Nanobody changes against 4-carboxymuconolactone decarboxylase

The nanobody covered a mostly helical surface near the N-terminus of 4-carboxymuconolactone decarboxylase from Pseudomonadota, where hydrophobic side chains lay among charged ones. All structures and binding outcomes here came from computation, not measurement.

Target: MNSEMFNKGLSKRRKVLGDEYVDKALATADEFGADLQKLITEYAWGEVWNKEALSDKERSMINLGMISALNRPHELELHIKGALNNGLTKEQIKDIFLQVTVYCGAPAGIDSMRIARKVFKELNI

Starting nanobody: EVQLVESGGGLVQAGGSLRLSCVASGITLNSLYVAWYRQPPGNERDWVATIFRSETAYADSVKGRFTVSRDNAKNTLYLQMNSLEPEDTATYYCWDGYNKIWGQGTLVTVSS

Numbering ran sequentially along each chain rather than by an antibody scheme. Each step altered the nanobody and was compared with the best design so far.

1. In CDR2, p.Phe52Leu made predicted binding far weaker. The ring had rested against target Phe6, Leu26, Ala29, Ala34 and Gln37. The variant could not be placed reliably, perhaps because leucine filled this largely hydrophobic patch poorly.

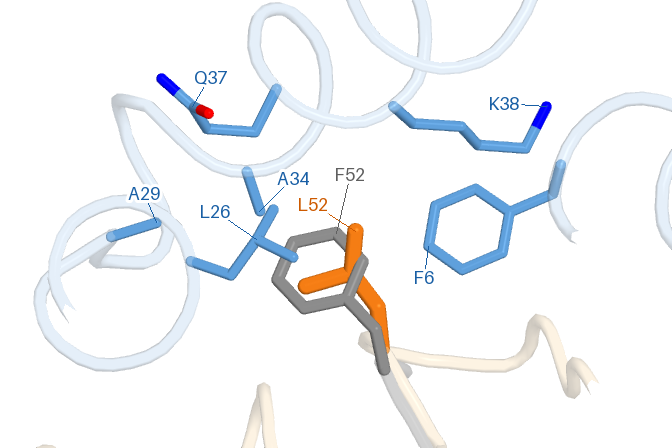
p.Phe52Leu near target Phe6, Leu26 and Ala34, with the old side chain gray, the new one orange and target residues blue. Here and below, any dashes link polar atoms that lie close in one sampled model; the description keeps to bonds found in a majority of the models.

2. Together, p.Leu32Ile, p.Ser54Thr and p.Thr56Tyr were computed to be highly unfavorable. Leu32, in CDR1, had met target Asp30, while CDR2 residues 54 and 56 grazed the target's N-terminal end. No dependable complex emerged, and no single change could be blamed.

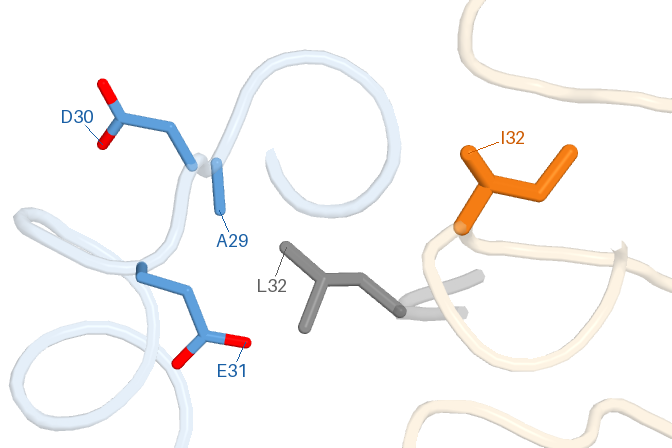
p.Leu32Ile, overlaid on the earlier pose, near target Ala29, Asp30 and Glu31.

3. With p.Ser54Pro, predicted affinity was far lower. Serine had only brushed target Ser3, so contacts hardly explained why the binding mode became uncertain. Proline restricts the backbone and may have distorted CDR2.

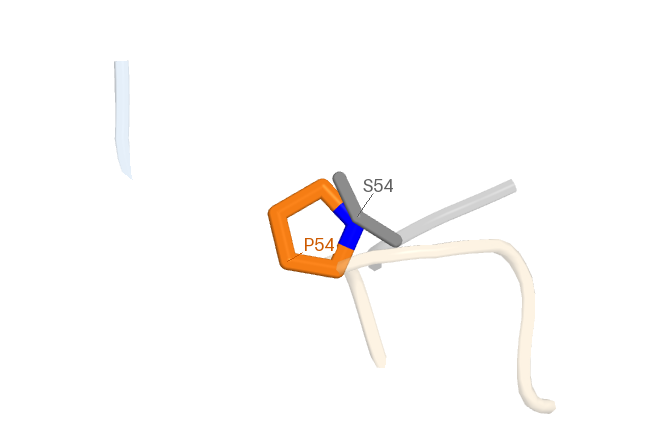
p.Ser54Pro, overlaid on the earlier pose, with no target residue close enough to draw.

4. Combining p.Tyr33Phe, p.Phe52Leu and p.Tyr58Gly was predicted to be strongly deleterious, with no reliable placement. Tyr33 in CDR1 had hydrogen-bonded to target Arg14 and Asp23, which phenylalanine's side chain cannot do, and the Tyr58 backbone had bonded to target Asn7. However, p.Phe52Leu alone had been enough for a large loss.

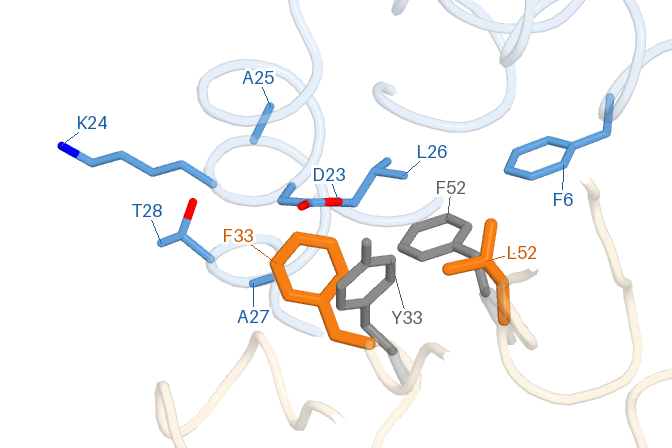
p.Phe52Leu and p.Tyr33Phe, overlaid on the earlier pose, near target Phe6, Asp23 and Leu26.

5. The CDR2 change p.Thr50His was far inferior by the score. Threonine had sat against target Leu10. The bulkier imidazole may have crowded that spot, although the modelled complex was too uncertain to show it.

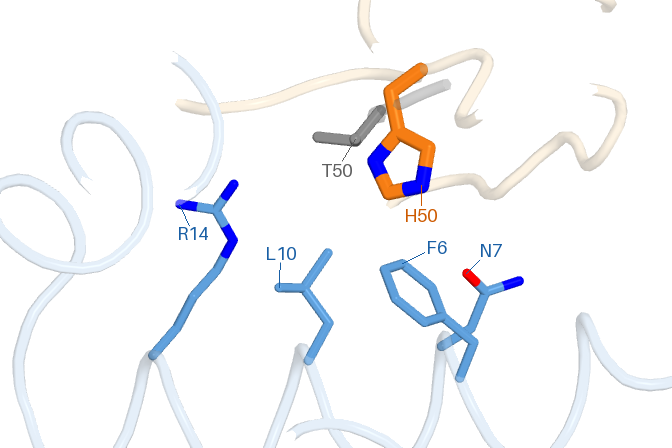
p.Thr50His near target Phe6, Asn7, Leu10 and Arg14.

6. Predicted binding was stronger with p.Leu29Ser, p.Leu32Thr and p.Glu55Asp, and all were carried forward. Residue 29 made no steady contact either way, and Thr32 gave up target Asp30 and skimmed Ala29. Asp55 kept a hydrogen bond to target Ser3, contact with Phe6 and the salt bridge to Lys38, still near the like-charged Glu42. It lost glutamate's bond to the Ser3 backbone, while nanobody Thr56 gained a backbone hydrogen bond to Ser3. The shorter acid may have let CDR2 settle, but its effect was not isolated.

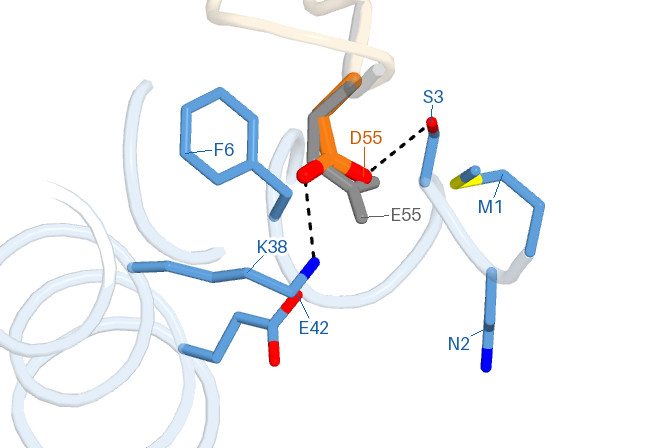
p.Glu55Asp near target Ser3, Phe6, Lys38 and Glu42.

7. Next, p.Thr32Ile, p.Ser54Thr and p.Lys100Gln were computed to be favorable and were kept. Ile32 restored contact with target Asp30, and nanobody Arg53 gained a salt bridge to Glu31, plausibly securing that acidic loop. Thr54 only grazed target Ser3, as Gln100 in CDR3 did Thr28. Ile32 and Thr54 had also appeared in step 2, casting suspicion on Tyr56 there, though the background differed.

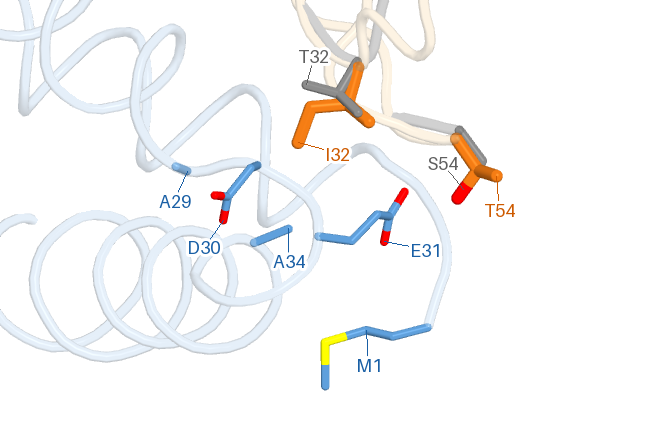
p.Thr32Ile and p.Ser54Thr near target Met1, Ala29, Asp30 and Glu31.

8. Predicted affinity was much lower with p.Ile32Leu, p.Tyr58His and p.Gly97Gln, and the placement was unreliable. Ile32's contact with target Asp30 and Tyr58's bond to Asn7 could no longer be assessed. Gly97 in CDR3 had lain just beside target Ala27, possibly leaving little room for glutamine.

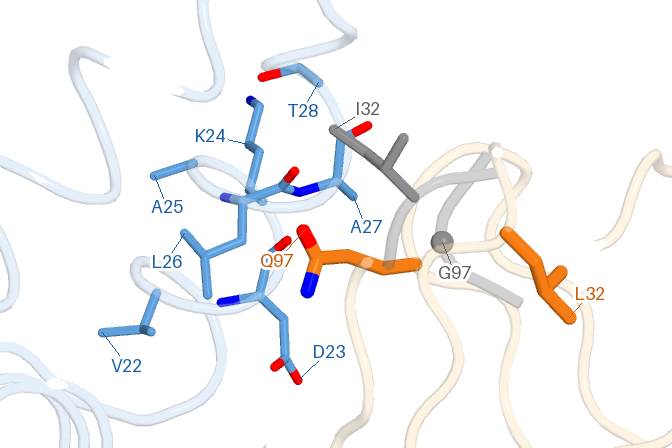
p.Ile32Leu and p.Gly97Gln, overlaid on the earlier pose, near target Asp23, Leu26, Ala27 and Thr28.

9. On its own, p.Tyr58Leu was predicted to be neutral and was not adopted. The hydrogen bond to target Asn7 persisted. Because it came from the nanobody backbone, it apparently did not need the aromatic ring.

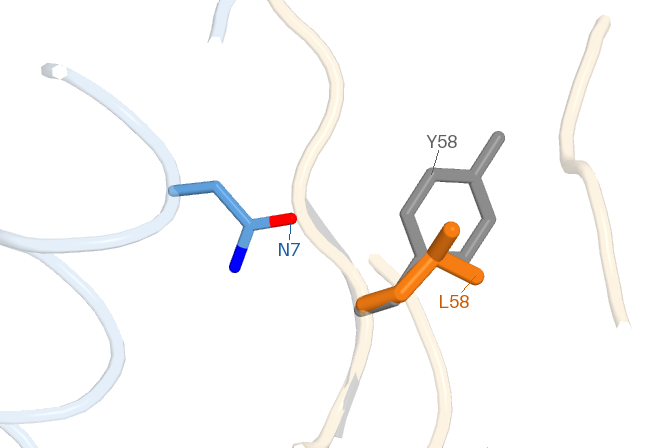
p.Tyr58Leu beside target Asn7.

10. The set p.Arg53Gly, p.Asp55Glu and p.Gln100Lys was computed to be very unfavorable, yielding no trustworthy complex. Glycine removed the CDR2 side chain that had paired with target Glu31 and Asp35 and touched Ala34. That seemed the likeliest cause, since the other changes restored starting residues.

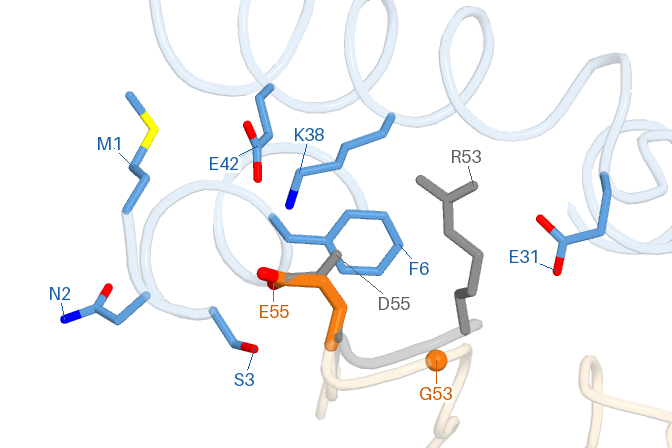
p.Asp55Glu and p.Arg53Gly, overlaid on the earlier pose, near target Ser3, Glu31, Lys38 and Glu42.

11. With p.Ile32Leu, p.Thr56Glu and p.Tyr58Gly, predicted binding was much weaker and the orientation uncertain. Ile32 had touched target Asp30, while residues 56 and 58 had made backbone bonds to target Ser3 and Asn7. A new charge or a flexible glycine might have unsettled that stretch of CDR2.

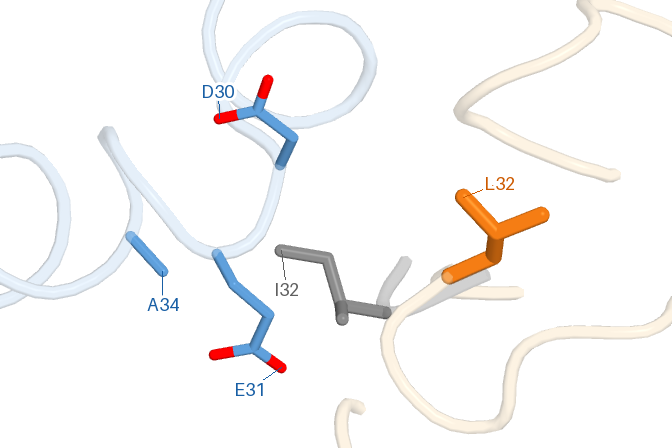
p.Ile32Leu, overlaid on the earlier pose, near target Asp30, Glu31 and Ala34.

12. A variant with p.Asp55Met, p.Tyr58Asn and p.Gly97Ser was greatly inferior by the score. Met55 lay against target Phe6 and Lys38 but lacked the salt bridge and the Ser3 hydrogen bond. Asn58 kept the backbone bond to target Asn7, and Ser97 pressed against Ala27. Losing the acid's polar contacts was a plausible, unproven cause.

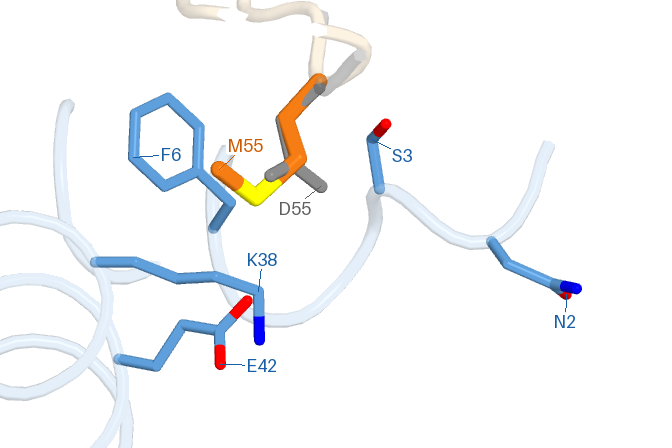
p.Asp55Met near target Ser3, Phe6, Lys38 and Glu42.

13. In CDR3, p.Tyr98Lys was predicted to be beneficial and was retained. Neither residue contacted the target steadily, though nanobody Phe52 traded target Ala29 for Lys38. The contacts did not explain the gain; long-range attraction to the target's acidic residues was one possibility.

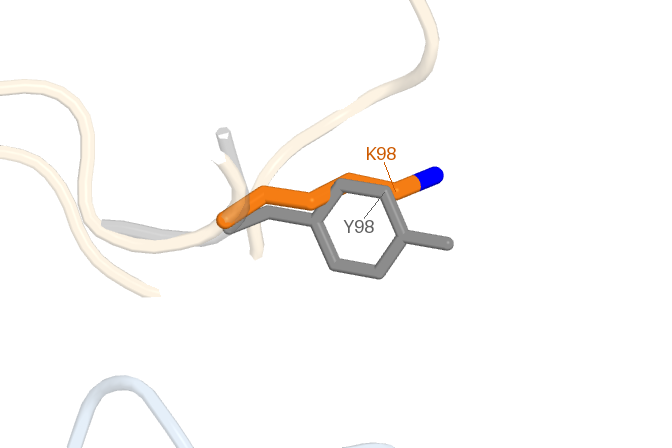
p.Tyr98Lys, with no target residue close enough to draw.

14. Predicted affinity was lower with p.Phe52Trp. Tryptophan kept phenylalanine's partners and hydrogen-bonded to the target Leu26 backbone, while nanobody Arg53 gained a bond to the target Ala34 backbone. But Arg53 lost target Glu31, and Ile32 lost Ala29 and Asp30. The larger ring may have pushed the nanobody off that loop.

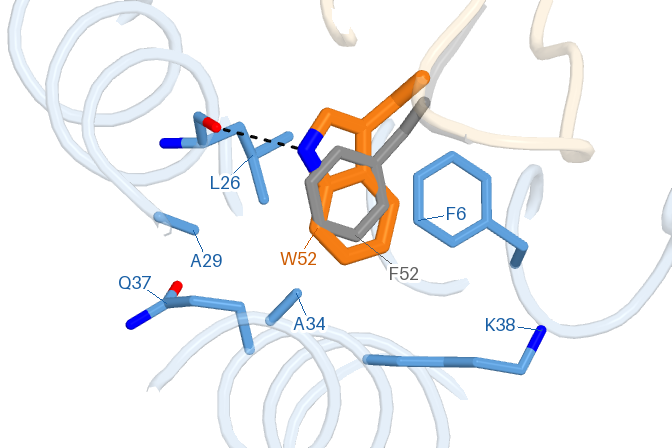
p.Phe52Trp near target Phe6, Leu26, Ala34, Gln37 and Lys38.

15. Jointly, p.Tyr33His, p.Ala57Tyr and p.Tyr58Asn were predicted to be severely deleterious, leaving the complex ill-defined. Histidine may have been too short for Tyr33's bonds to target Arg14 and Asp23. Tyrosine may have been too large where Ala57, in CDR2, had nestled against target Phe6, Asn7 and Leu10.

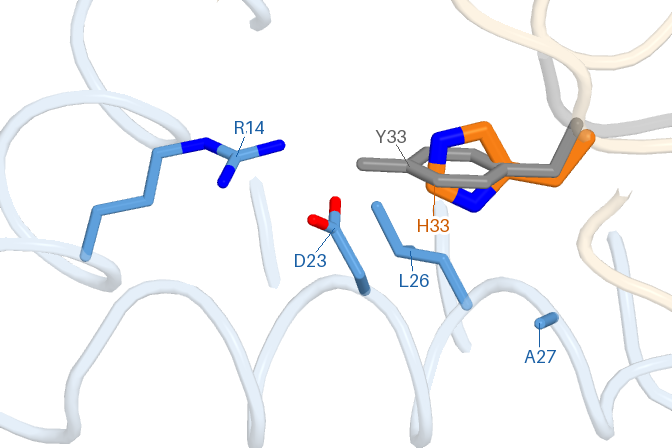
p.Tyr33His, overlaid near target Arg14, Asp23, Leu26 and Ala27.

16. Predicted binding was far weaker with p.Tyr33His, p.Thr50Ile and p.Phe52Glu, and no convincing arrangement appeared. These removed the Tyr33 and Thr50 hydroxyls, both bonded to target Arg14, and put a charge where Phe52 had met target Phe6 and Leu26. Any of them could have contributed.

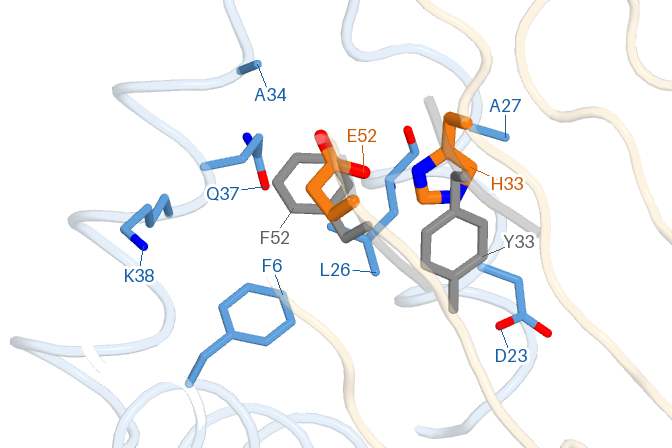
p.Tyr33His and p.Phe52Glu near target Phe6, Asp23, Leu26 and Gln37.

The best design overall came from step 13 and carried p.Leu29Ser, p.Leu32Ile, p.Ser54Thr, p.Glu55Asp, p.Tyr98Lys and p.Lys100Gln. It was far superior to the start by the score, with a confidently modelled interface.

Final nanobody: EVQLVESGGGLVQAGGSLRLSCVASGITSNSIYVAWYRQPPGNERDWVATIFRTDTAYADSVKGRFTVSRDNAKNTLYLQMNSLEPEDTATYYCWDGKNQIWGQGTLVTVSS

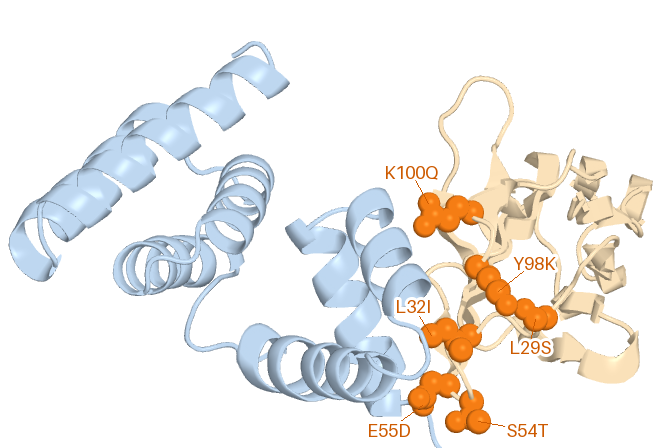
The final complex, with the target pale blue, the nanobody pale orange and side chains differing from the start as orange spheres.

For this target, the predictions favored phenylalanine at nanobody position 52, against target Phe6 and Leu26, over leucine or tryptophan. They favored small Thr50 by target Leu10, and lysine over tyrosine at 98. Position 58 bonded through its backbone and tolerated leucine.

Other preferences rested on grouped changes and were less certain: Tyr33 for target Arg14 and Asp23, Arg53 for Glu31 and Asp35, Asp55 for Ser3 and Lys38, Ile32 against Ala29 and Asp30, and a small residue at 57. Nanobody Tyr37, Trp47 and Trp95 also lined the interface but were never varied. The predictions argued against proline at 54, histidine at 50 and, more tentatively, removing the polar groups at 33, 53 and 55.